The starting design was an 82-residue helical minibinder, modelled against an odorant binding protein from Obtectomera.

Target sequence: MHVTYFVTFLSVICIVNSTPPSFVNRCKYGDSECTKESTVVAIPIFAAGLPEYGVEKLDPVTFNKVDASSPNLKFILTDVEVTGLSGCKPKQIQHGSKLELKILCQAKLNGNYELNGQVLVLPIKGKGKIHVDLKTTQINVDANYEEKLGDDGKKHWHITKWSYTFELQDKSDVVFENLFDGNEVLGQAARELIANNGNDIIKEIGSPMIKAAVARVMKNIERFFKAIPVEDLILN

Starting binder sequence: SSSVSEEELQEVADELAELLDDEDSEERLERYIERMERLIERAENDDDSDEEILLYLQFYRENAAYELAKQRRRRAASSSSQ

Computed backbone of the complex, before any changes:
């Protein structure tokens, strides 16, 4: 009886470990159109989190603190929540000697901010709530990878380095609450100028926050690659 | 020749940044505000002027006025203390 139970238990574990992830449609190496189509299906599933593969939830994704300061600007974000990454869509994917991604995303960010310094040509000061409505934005990622033997004795992808850029393709909105200690005249003037220049503000001061979000996604992609051998991700 | 250029806008933005970084700039802030009022008048009297330039000029003037009021309050509080 105990031996039969132990063998049955081991059989269940082996079956789970031997099956490829059902949501991955495997593609031939270099088949960019197949990979793009597979990625359309995978993004919302991946963003919901895959605890069996160590992948954290990415929609919503949270950050306790992001220091986005520069020499002429104090800019601290705290208790940040980003929503909408499950709605990202692949525009282009090339999986050759390196991984090259073009992904279209939109997202909302809510959190607390402290800002003091120069933003564009605007001397801005405030502390309160921040809201960002990031409209359609192209995220470009270039990642180098290699194959390494995993703990399972099979080859796994390992991301060695990556870089990114972003391109705002639509008018995004940025709102800072409580600018200038709630001064009505100066605060309203600042809000109007910010509303007219949302994309330029995001381009000047938003990169550290966008980088933090991309880095969190890339970290979880690496966790997924560590859990899944290459043979379960591509067709030969 | 009465239009406010982007170069003039950058010059007044840079001057304001210096004034805001100086906690004892009351007299210079007063002169700056007078300069900004003249630039605002020029932009308002120019039918072809960029409305966004006018918004920047108004913001700079208001920001300087806000800082001037803060410096005046600090001086008044210092004069009132023992």
């Amino acid at each position: 009886m105990h031996v039969t139970y132990f063998v049955t238990f081991l059989s269940v574990i082996c079956i789970v470990n031997s099956t490829p992830p059902s949501f991955v449609n495997r593609c031939k190496y270099g088949d960019s159109e197949c990979t793009k189509e597979s990625t359309v299906v995978a993004i919302p599933i991946f963003a919901a989190g895959l605890p069996e593969y160590g992948v954290e939830k990415l929609d919503p994704v949270t950050f306790n603190k992001v220091d986005a300061s520069s020499p002429n600007l104090k800019f601290i974000l705290t208790d940040v929540e980003v929503t909408g990454l499950s709605g990202c869509k692949p525009k282009q994917i090339q999986h050759g000697s390196k991984l090259e991604l073009k992904i279209l995303c939109q997202a909302k960010l809510n959190g607390n901010y402290e800002l003091n310094g120069q933003v564009l040509v605007l001397p801005i000061k405030g502390k309160g709530k921040i809201h960002v409505d990031l409209k359609t934005t192209q995220i470009n990622v270039d990642a180098n990878y290699e194959e390494k033997l995993g703990d399972d004795g099979k080859k796994h992808w390992h991301i060695t380095k990556w870089s990114y850029t972003f391109e705002l393709q639509d008018k995004s909105d940025v709102v800072f609450e409580n600018l200038f200690d709630g001064n009505e005249v100066l605060g309203q003037a600042a809000r109007e100028l910010i509303a007219n220049n949302g994309n330029d503000i995001i381009k000047e001061i938003g990169s550290p926050m966008i980088k933090a979000a991309v880095a969190r996604v890339m970290k979880n992609i690496e966790r997924f690659f560590k859990a899944i051998p290459v043979e379960d991700l591509i067709l030969n | 020749s009465s239009s406010v250029s982007e170069e003039e806008l950058q010059e007044v933005a840079d001057e304001l940044a210096e004034l805001l970084d100086d906690e004892d700039s009351e007299e210079r802030l007063e002169r700056y505000i007078e300069r900004m009022e003249r630039l605002i008048e020029r932009a308002e009297n120019d039918d072809d002027s960029d409305e966004e330039i006018l918004l920047y000029l108004q913001f700079y003037r208001e920001n300087a006025a806000y800082e001037l009021a803060k410096q005046r309050r600090r001086r008044a509080a210092s004069s009132s203390s023992q």

Every structure and binding outcome here was computed, and nothing was measured. Residues cited with numbers above 100 belong to the target, and the rest to the binder.

Binder helix 3 supplied most of the interface, setting Tyr56, Phe59, Tyr60 and Tyr66 against a largely hydrophobic surface formed by the target's Val121–Pro123 loop, Phe180 and a helix bearing Leu186 and Leu193. Binder helix 1 met the same loop through Ala13, Leu16 and Leu20. Each step was made on the best design so far, called the parent sequence.

Step 1 was F59I. Phe59 had nestled among Leu122, Pro123, Phe180, Leu186, Ala189, Ala190 and Leu193. Predicted binding by the variant trailed that of the parent sequence, and Phe59 stayed. The binder could not be placed reliably, perhaps because a shorter, branched side chain could not fill the ring's space.

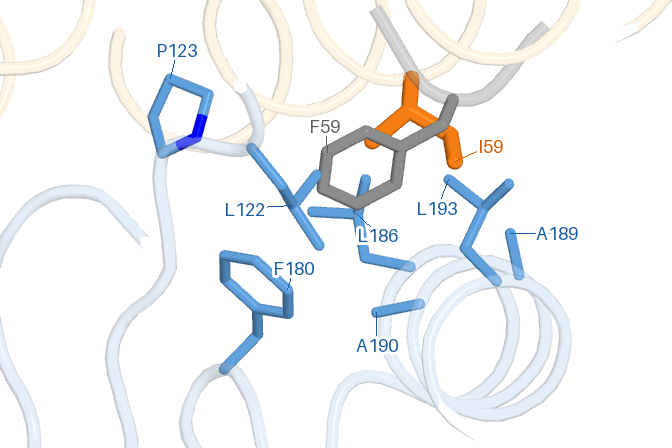
F59I among target Leu122, Phe180 and Leu193, with the old side chain gray, the new one orange and target residues blue. Throughout, dashed lines are the polar contacts of just the one model drawn; only those that persist from model to model count as bonds in the text.

Step 2, Y66I, replaced a ring lying against Asn183 and Leu186. The predicted advantage went to the parent sequence, which was retained. No dependable binding mode emerged, suggesting that this end of the interface also benefited from a broad aromatic surface.

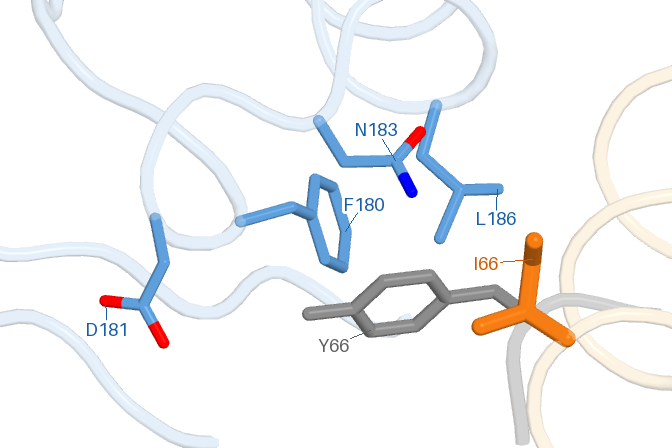
Y66I beside target Phe180, Asp181, Asn183 and Leu186.

Step 3 was E52L+L55K. Glu52 had hydrogen-bonded to Asn197, and Leu55 had rested on Glu192 and Leu193. The modelled interface was plausibly as stable as before, and the pair was not adopted. Leu52 only grazed Leu193 and Asn196, without the hydrogen bond, while Lys55 brushed Glu192 and Leu193. The replacements could have been neutral or could have offset each other.

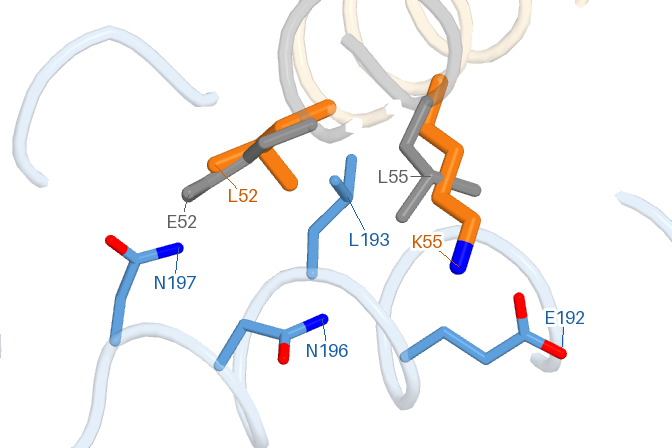
E52L+L55K near target Glu192, Leu193, Asn196 and Asn197.

Step 4 made L55K alone, again replacing the leucine against Glu192 and Leu193. It raised predicted affinity over the parent sequence and was carried forward. Lys55 lightly touched those residues and Asn196. Elsewhere, Gln10 reached Val121 and Asp14 hydrogen-bonded to Gln118, while Leu20 eased off Pro123 and Phe59 off Ala189. Lysine may have suited the acidic Glu192, although no salt bridge appeared. By inference, E52L had cancelled this benefit in step 3.

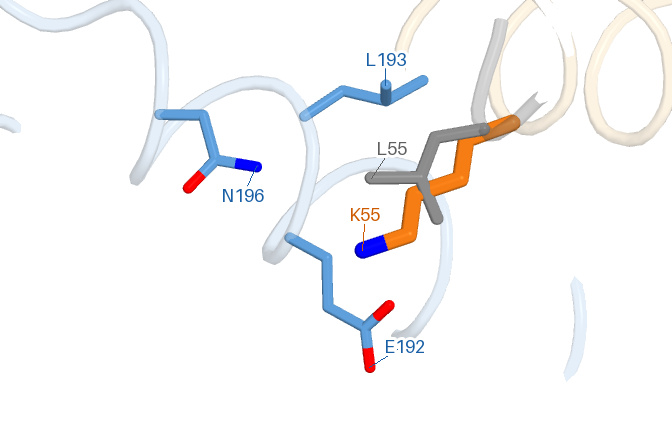
L55K near target Glu192, Leu193 and Asn196.

Step 5 combined A17S+S25A+F59Y. Ala17 had skimmed Gln118, Ser25 lay in a loop without lasting target contact, and Phe59 occupied the hydrophobic patch. Predicted binding surpassed that of the parent sequence, and all three were kept. Ser17 hydrogen-bonded to Gln118, and Tyr59 preserved the ring's packing while bonding to the Pro123 backbone, as did Asn63. These polar contacts probably helped, but no single replacement could be credited.

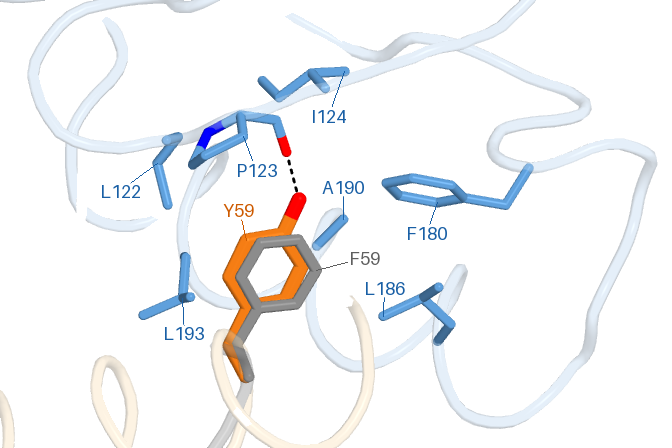
F59Y among target Leu122, Pro123, Phe180 and Leu186.

Step 6 was Y60F, at a tyrosine that touched Pro123 and hydrogen-bonded to the Val121 backbone. The computed comparison favored the parent sequence, so Tyr60 remained. Phe60 lay against Val121 and Pro123, but packing apparently could not make up for the hydroxyl's bond.

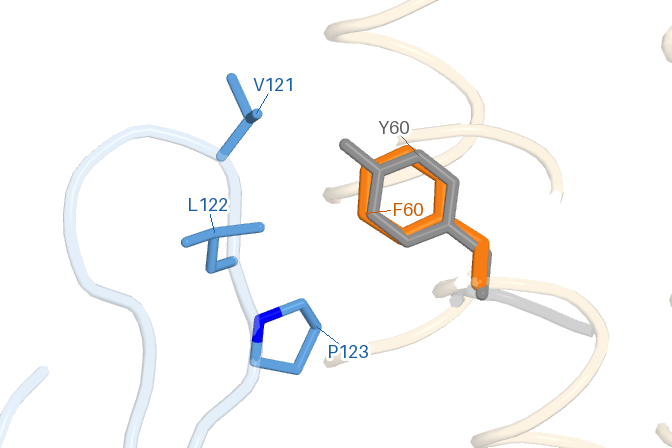
Y60F against target Val121, Leu122 and Pro123.

Step 7, L16R+S17T, changed the leucine on Pro123 and the serine bonded to Gln118. The interface was predicted to be far less stable, and both replacements were dropped. The binder found no well-defined position. A charge beside proline or an added methyl beside Gln118 might have been responsible.

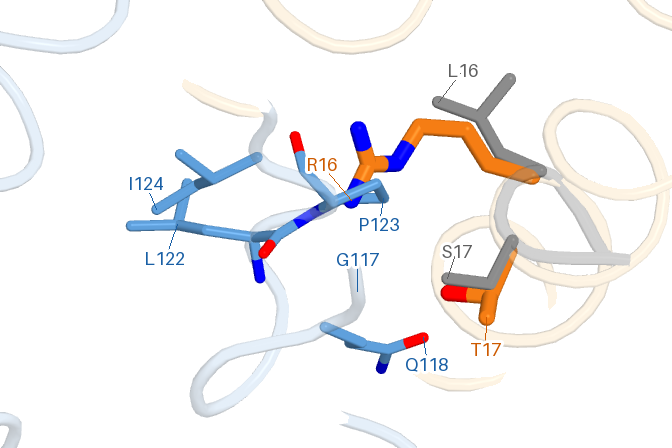
L16R+S17T laid onto the parent sequence's pose, near target Gln118, Leu122 and Pro123.

Step 8 was R31E+N63Y. Arg31, on helix 2, had no regular target partner, while Asn63 bonded to the Pro123 backbone and touched Phe180 and Leu186. The pair greatly raised predicted affinity and entered the parent sequence. Tyr63 gave up the hydrogen bond and spread across Pro123, Phe180 and Leu186, while Gln10 settled onto Val121 and Tyr59 onto Pro123. Fuller hydrophobic coverage was a likely reason, though Glu31, still off the interface, could have contributed indirectly.

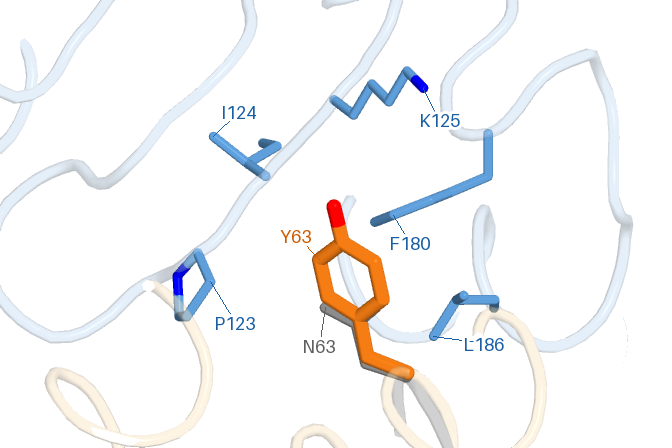
N63Y beside target Pro123, Phe180 and Leu186.

Step 9, L20G, replaced a leucine that only brushed Pro123. Predicted binding fell far behind that of the parent sequence, and Leu20 stayed. Gly20 made no lasting contact. Although Glu67 gained a salt bridge to Lys125, Gln10 and Ala13 left Val121 and Asp14 lost Gln118. Flexible glycine may have loosened helix 1 or its packing within the binder.

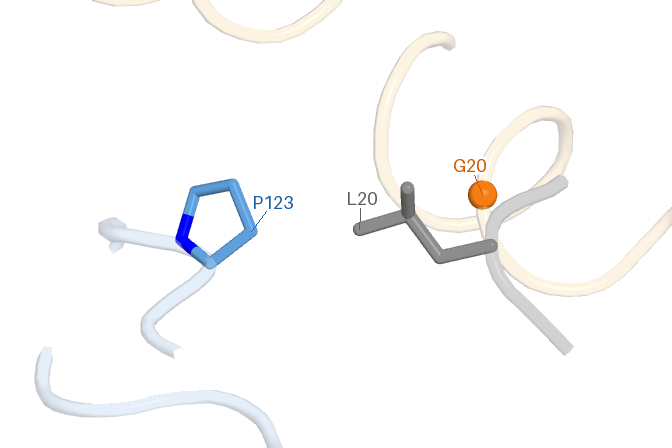
L20G near target Pro123.

Step 10 was A13L+Y59V. Ala13 had sat against Val121, and Tyr59 had filled the central patch while bonding to Pro123. The parent sequence held a large predicted advantage and was retained. The variant had no trustworthy placement. Losing the ring echoed step 1, although crowding by Leu13 was also possible.

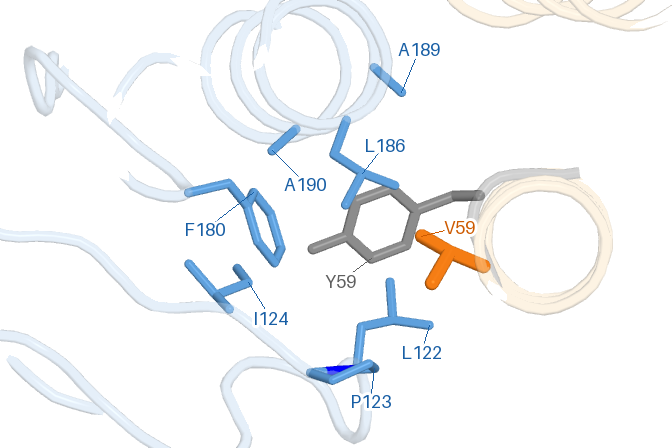
Y59V among target Leu122, Pro123, Phe180 and Leu186.

Step 11, Y56V+Y59F, changed that same Tyr59 along with Tyr56, which had covered Val121, Leu122 and Leu193 and bonded to Asn197. The modelled interface appeared much less stable, and neither replacement was kept. Val56 retained only Leu122 and Leu193, Phe59 packed without the backbone bond, and helix 1 lost contacts with Val121 and Gln118. The missing hydroxyls and the smaller residue 56 may have shared the cost.

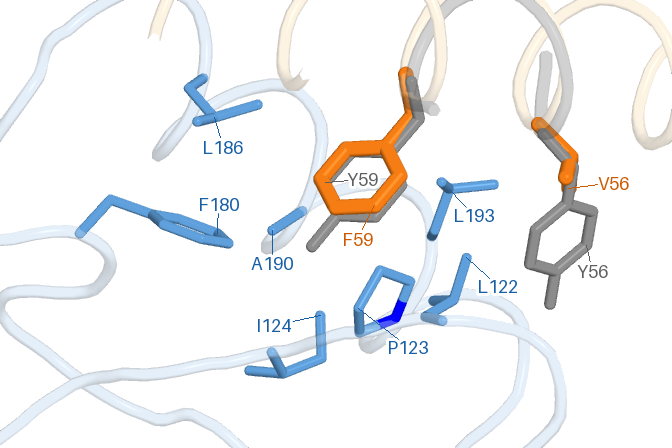
Y56V+Y59F against target Leu122, Pro123, Phe180 and Leu193.

Step 12 was L16A, shortening the side chain that rested on Pro123. It sharply lowered predicted affinity from the parent baseline and was discarded. Ala16 scarcely reached the proline, and Gln10, Ala13 and Asp14 lost their target contacts. Leucine's nonpolar bulk probably helped seat the whole helix.

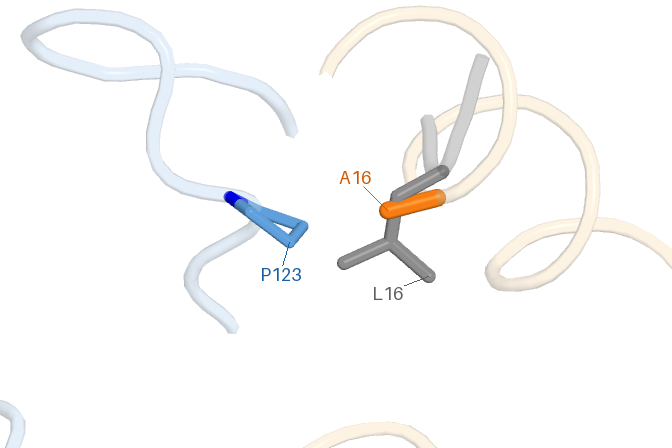
L16A beside target Pro123.

Step 13, D14S, replaced the aspartate hydrogen-bonded to Gln118. Computed binding trailed that of the parent sequence, so Asp14 remained. Ser14 had no persistent partner, presumably being too short to reach the glutamine.

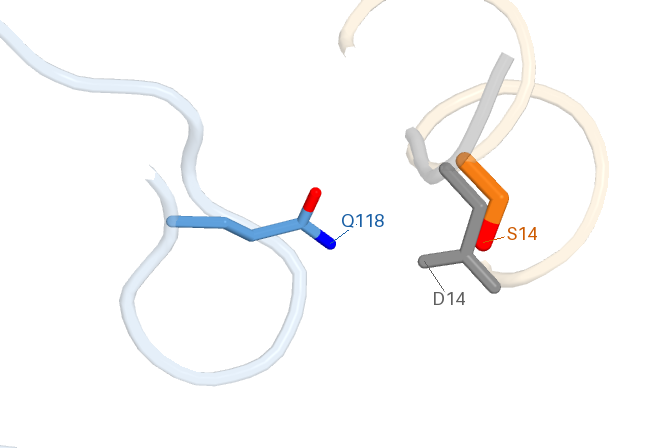
D14S near target Gln118.

Step 14 was Q10L, at a glutamine lying against Val121. The prediction strongly favored the parent sequence, which kept Gln10. Leu10 still met Val121 and Leu20 closed onto Pro123, but Ala13 lost Val121 and Asp14 lost Gln118. The more hydrophobic, branched residue may have shifted helix 1 at its neighbors' expense.

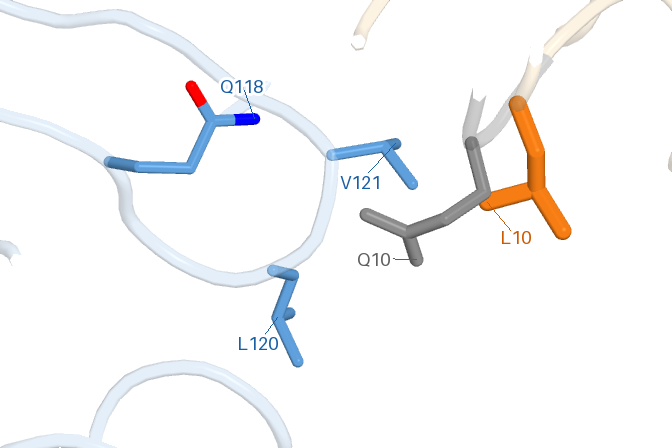
Q10L beside target Gln118, Leu120 and Val121.

Step 15 combined D14Y+Y60F+E62I. Asp14 had bonded to Gln118 and Tyr60 to the Val121 backbone, while Glu62 had grazed Leu186. The interface was expected to be far less stable, and the set was dropped. Tyr14 found no steady partner, Phe60 lay on Val121 and Pro123, and Ile62 met Val185 and Leu186. Both hydrogen bonds vanished, as did that between Tyr56 and Asn197, probably outweighing the added packing.

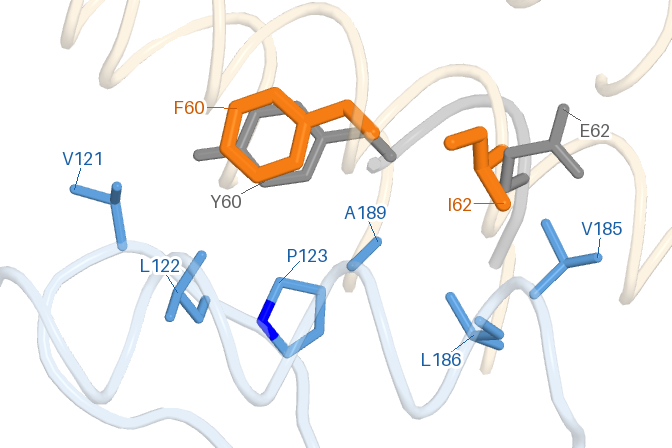
Y60F+E62I near target Val121, Pro123, Val185 and Leu186.

Step 16 was L16Y+S17L+Y56N. Leu16 had contacted Pro123, Ser17 had bonded to Gln118, and Tyr56 had bridged the target's loop and helix. Predicted affinity dropped far below the parent baseline, and none was carried forward. The binder sat differently, with Tyr16 on Ala189, Leu17 on Val185 and Asn56 just reaching Leu186. Changing both contact helices at once likely removed support for the original arrangement.

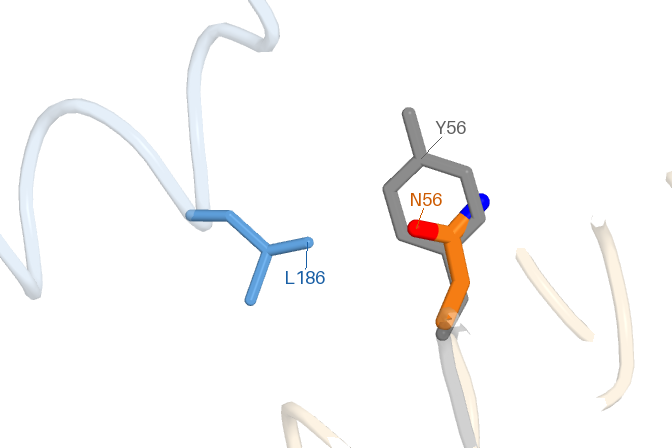
Y56N near target Leu186, with the old binder laid onto the new pose.

Step 17, L9F, enlarged a residue in glancing contact with Val121. Predicted binding lagged behind that of the parent sequence, and Leu9 stayed. Phe9 pressed against Val121, but Gln10 and Ala13 lost that residue and Asp14 lost Gln118. The ring seemed to gain its contact by displacing others.

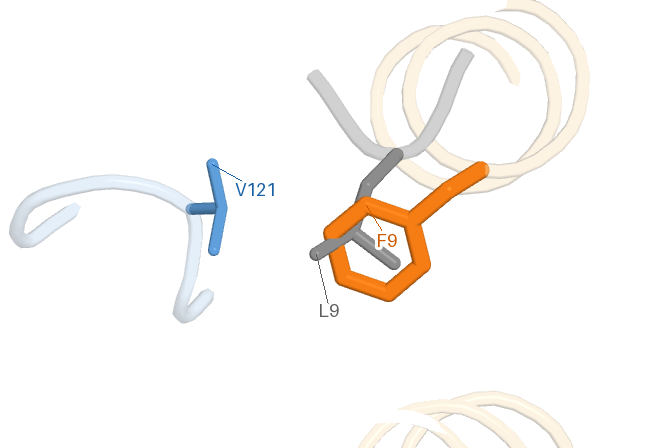
L9F beside target Val121.

The best design overall came from step 8. It carried A17S+S25A+R31E+L55K+F59Y+N63Y, had a confidently modelled interface, and was predicted to bind far better than the starting design.

Final binder sequence: SSSVSEEELQEVADELSELLDDEDAEERLEEYIERMERLIERAENDDDSDEEILKYLQYYREYAAYELAKQRRRRAASSSSQ

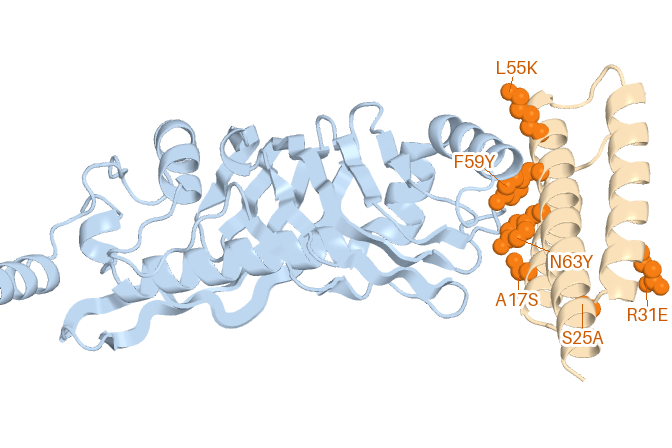
The final complex, with the target pale blue, the binder pale orange and side chains that differ from the start as orange spheres.

Against this target, the predictions favored an aromatic face on binder helix 3, with tyrosines at 56, 59, 60, 63 and 66 covering the target's Val121–Pro123 loop, Phe180, Leu186 and Leu193. Tyrosine appeared to suit a hydrophobic surface edged with polar groups, since Tyr56 bonded to Asn197 and Tyr59 and Tyr60 to the loop backbone, although only at 60 was the hydroxyl's value isolated. At the rim, lysine was preferred to leucine at 55, and glutamate probably to leucine at 52.

On helix 1, the predictions favored Gln10 and Ala13 against Val121, Asp14 and Ser17 as polar partners for Gln118, and leucines at 16 and 20 near Pro123. They disfavored trading the helix 3 rings for smaller branched side chains, trimming those leucines, and placing leucine at 10 or phenylalanine at 9. Added hydrophobic contact was not expected to help when it unseated helix 1 from Val121 and Gln118.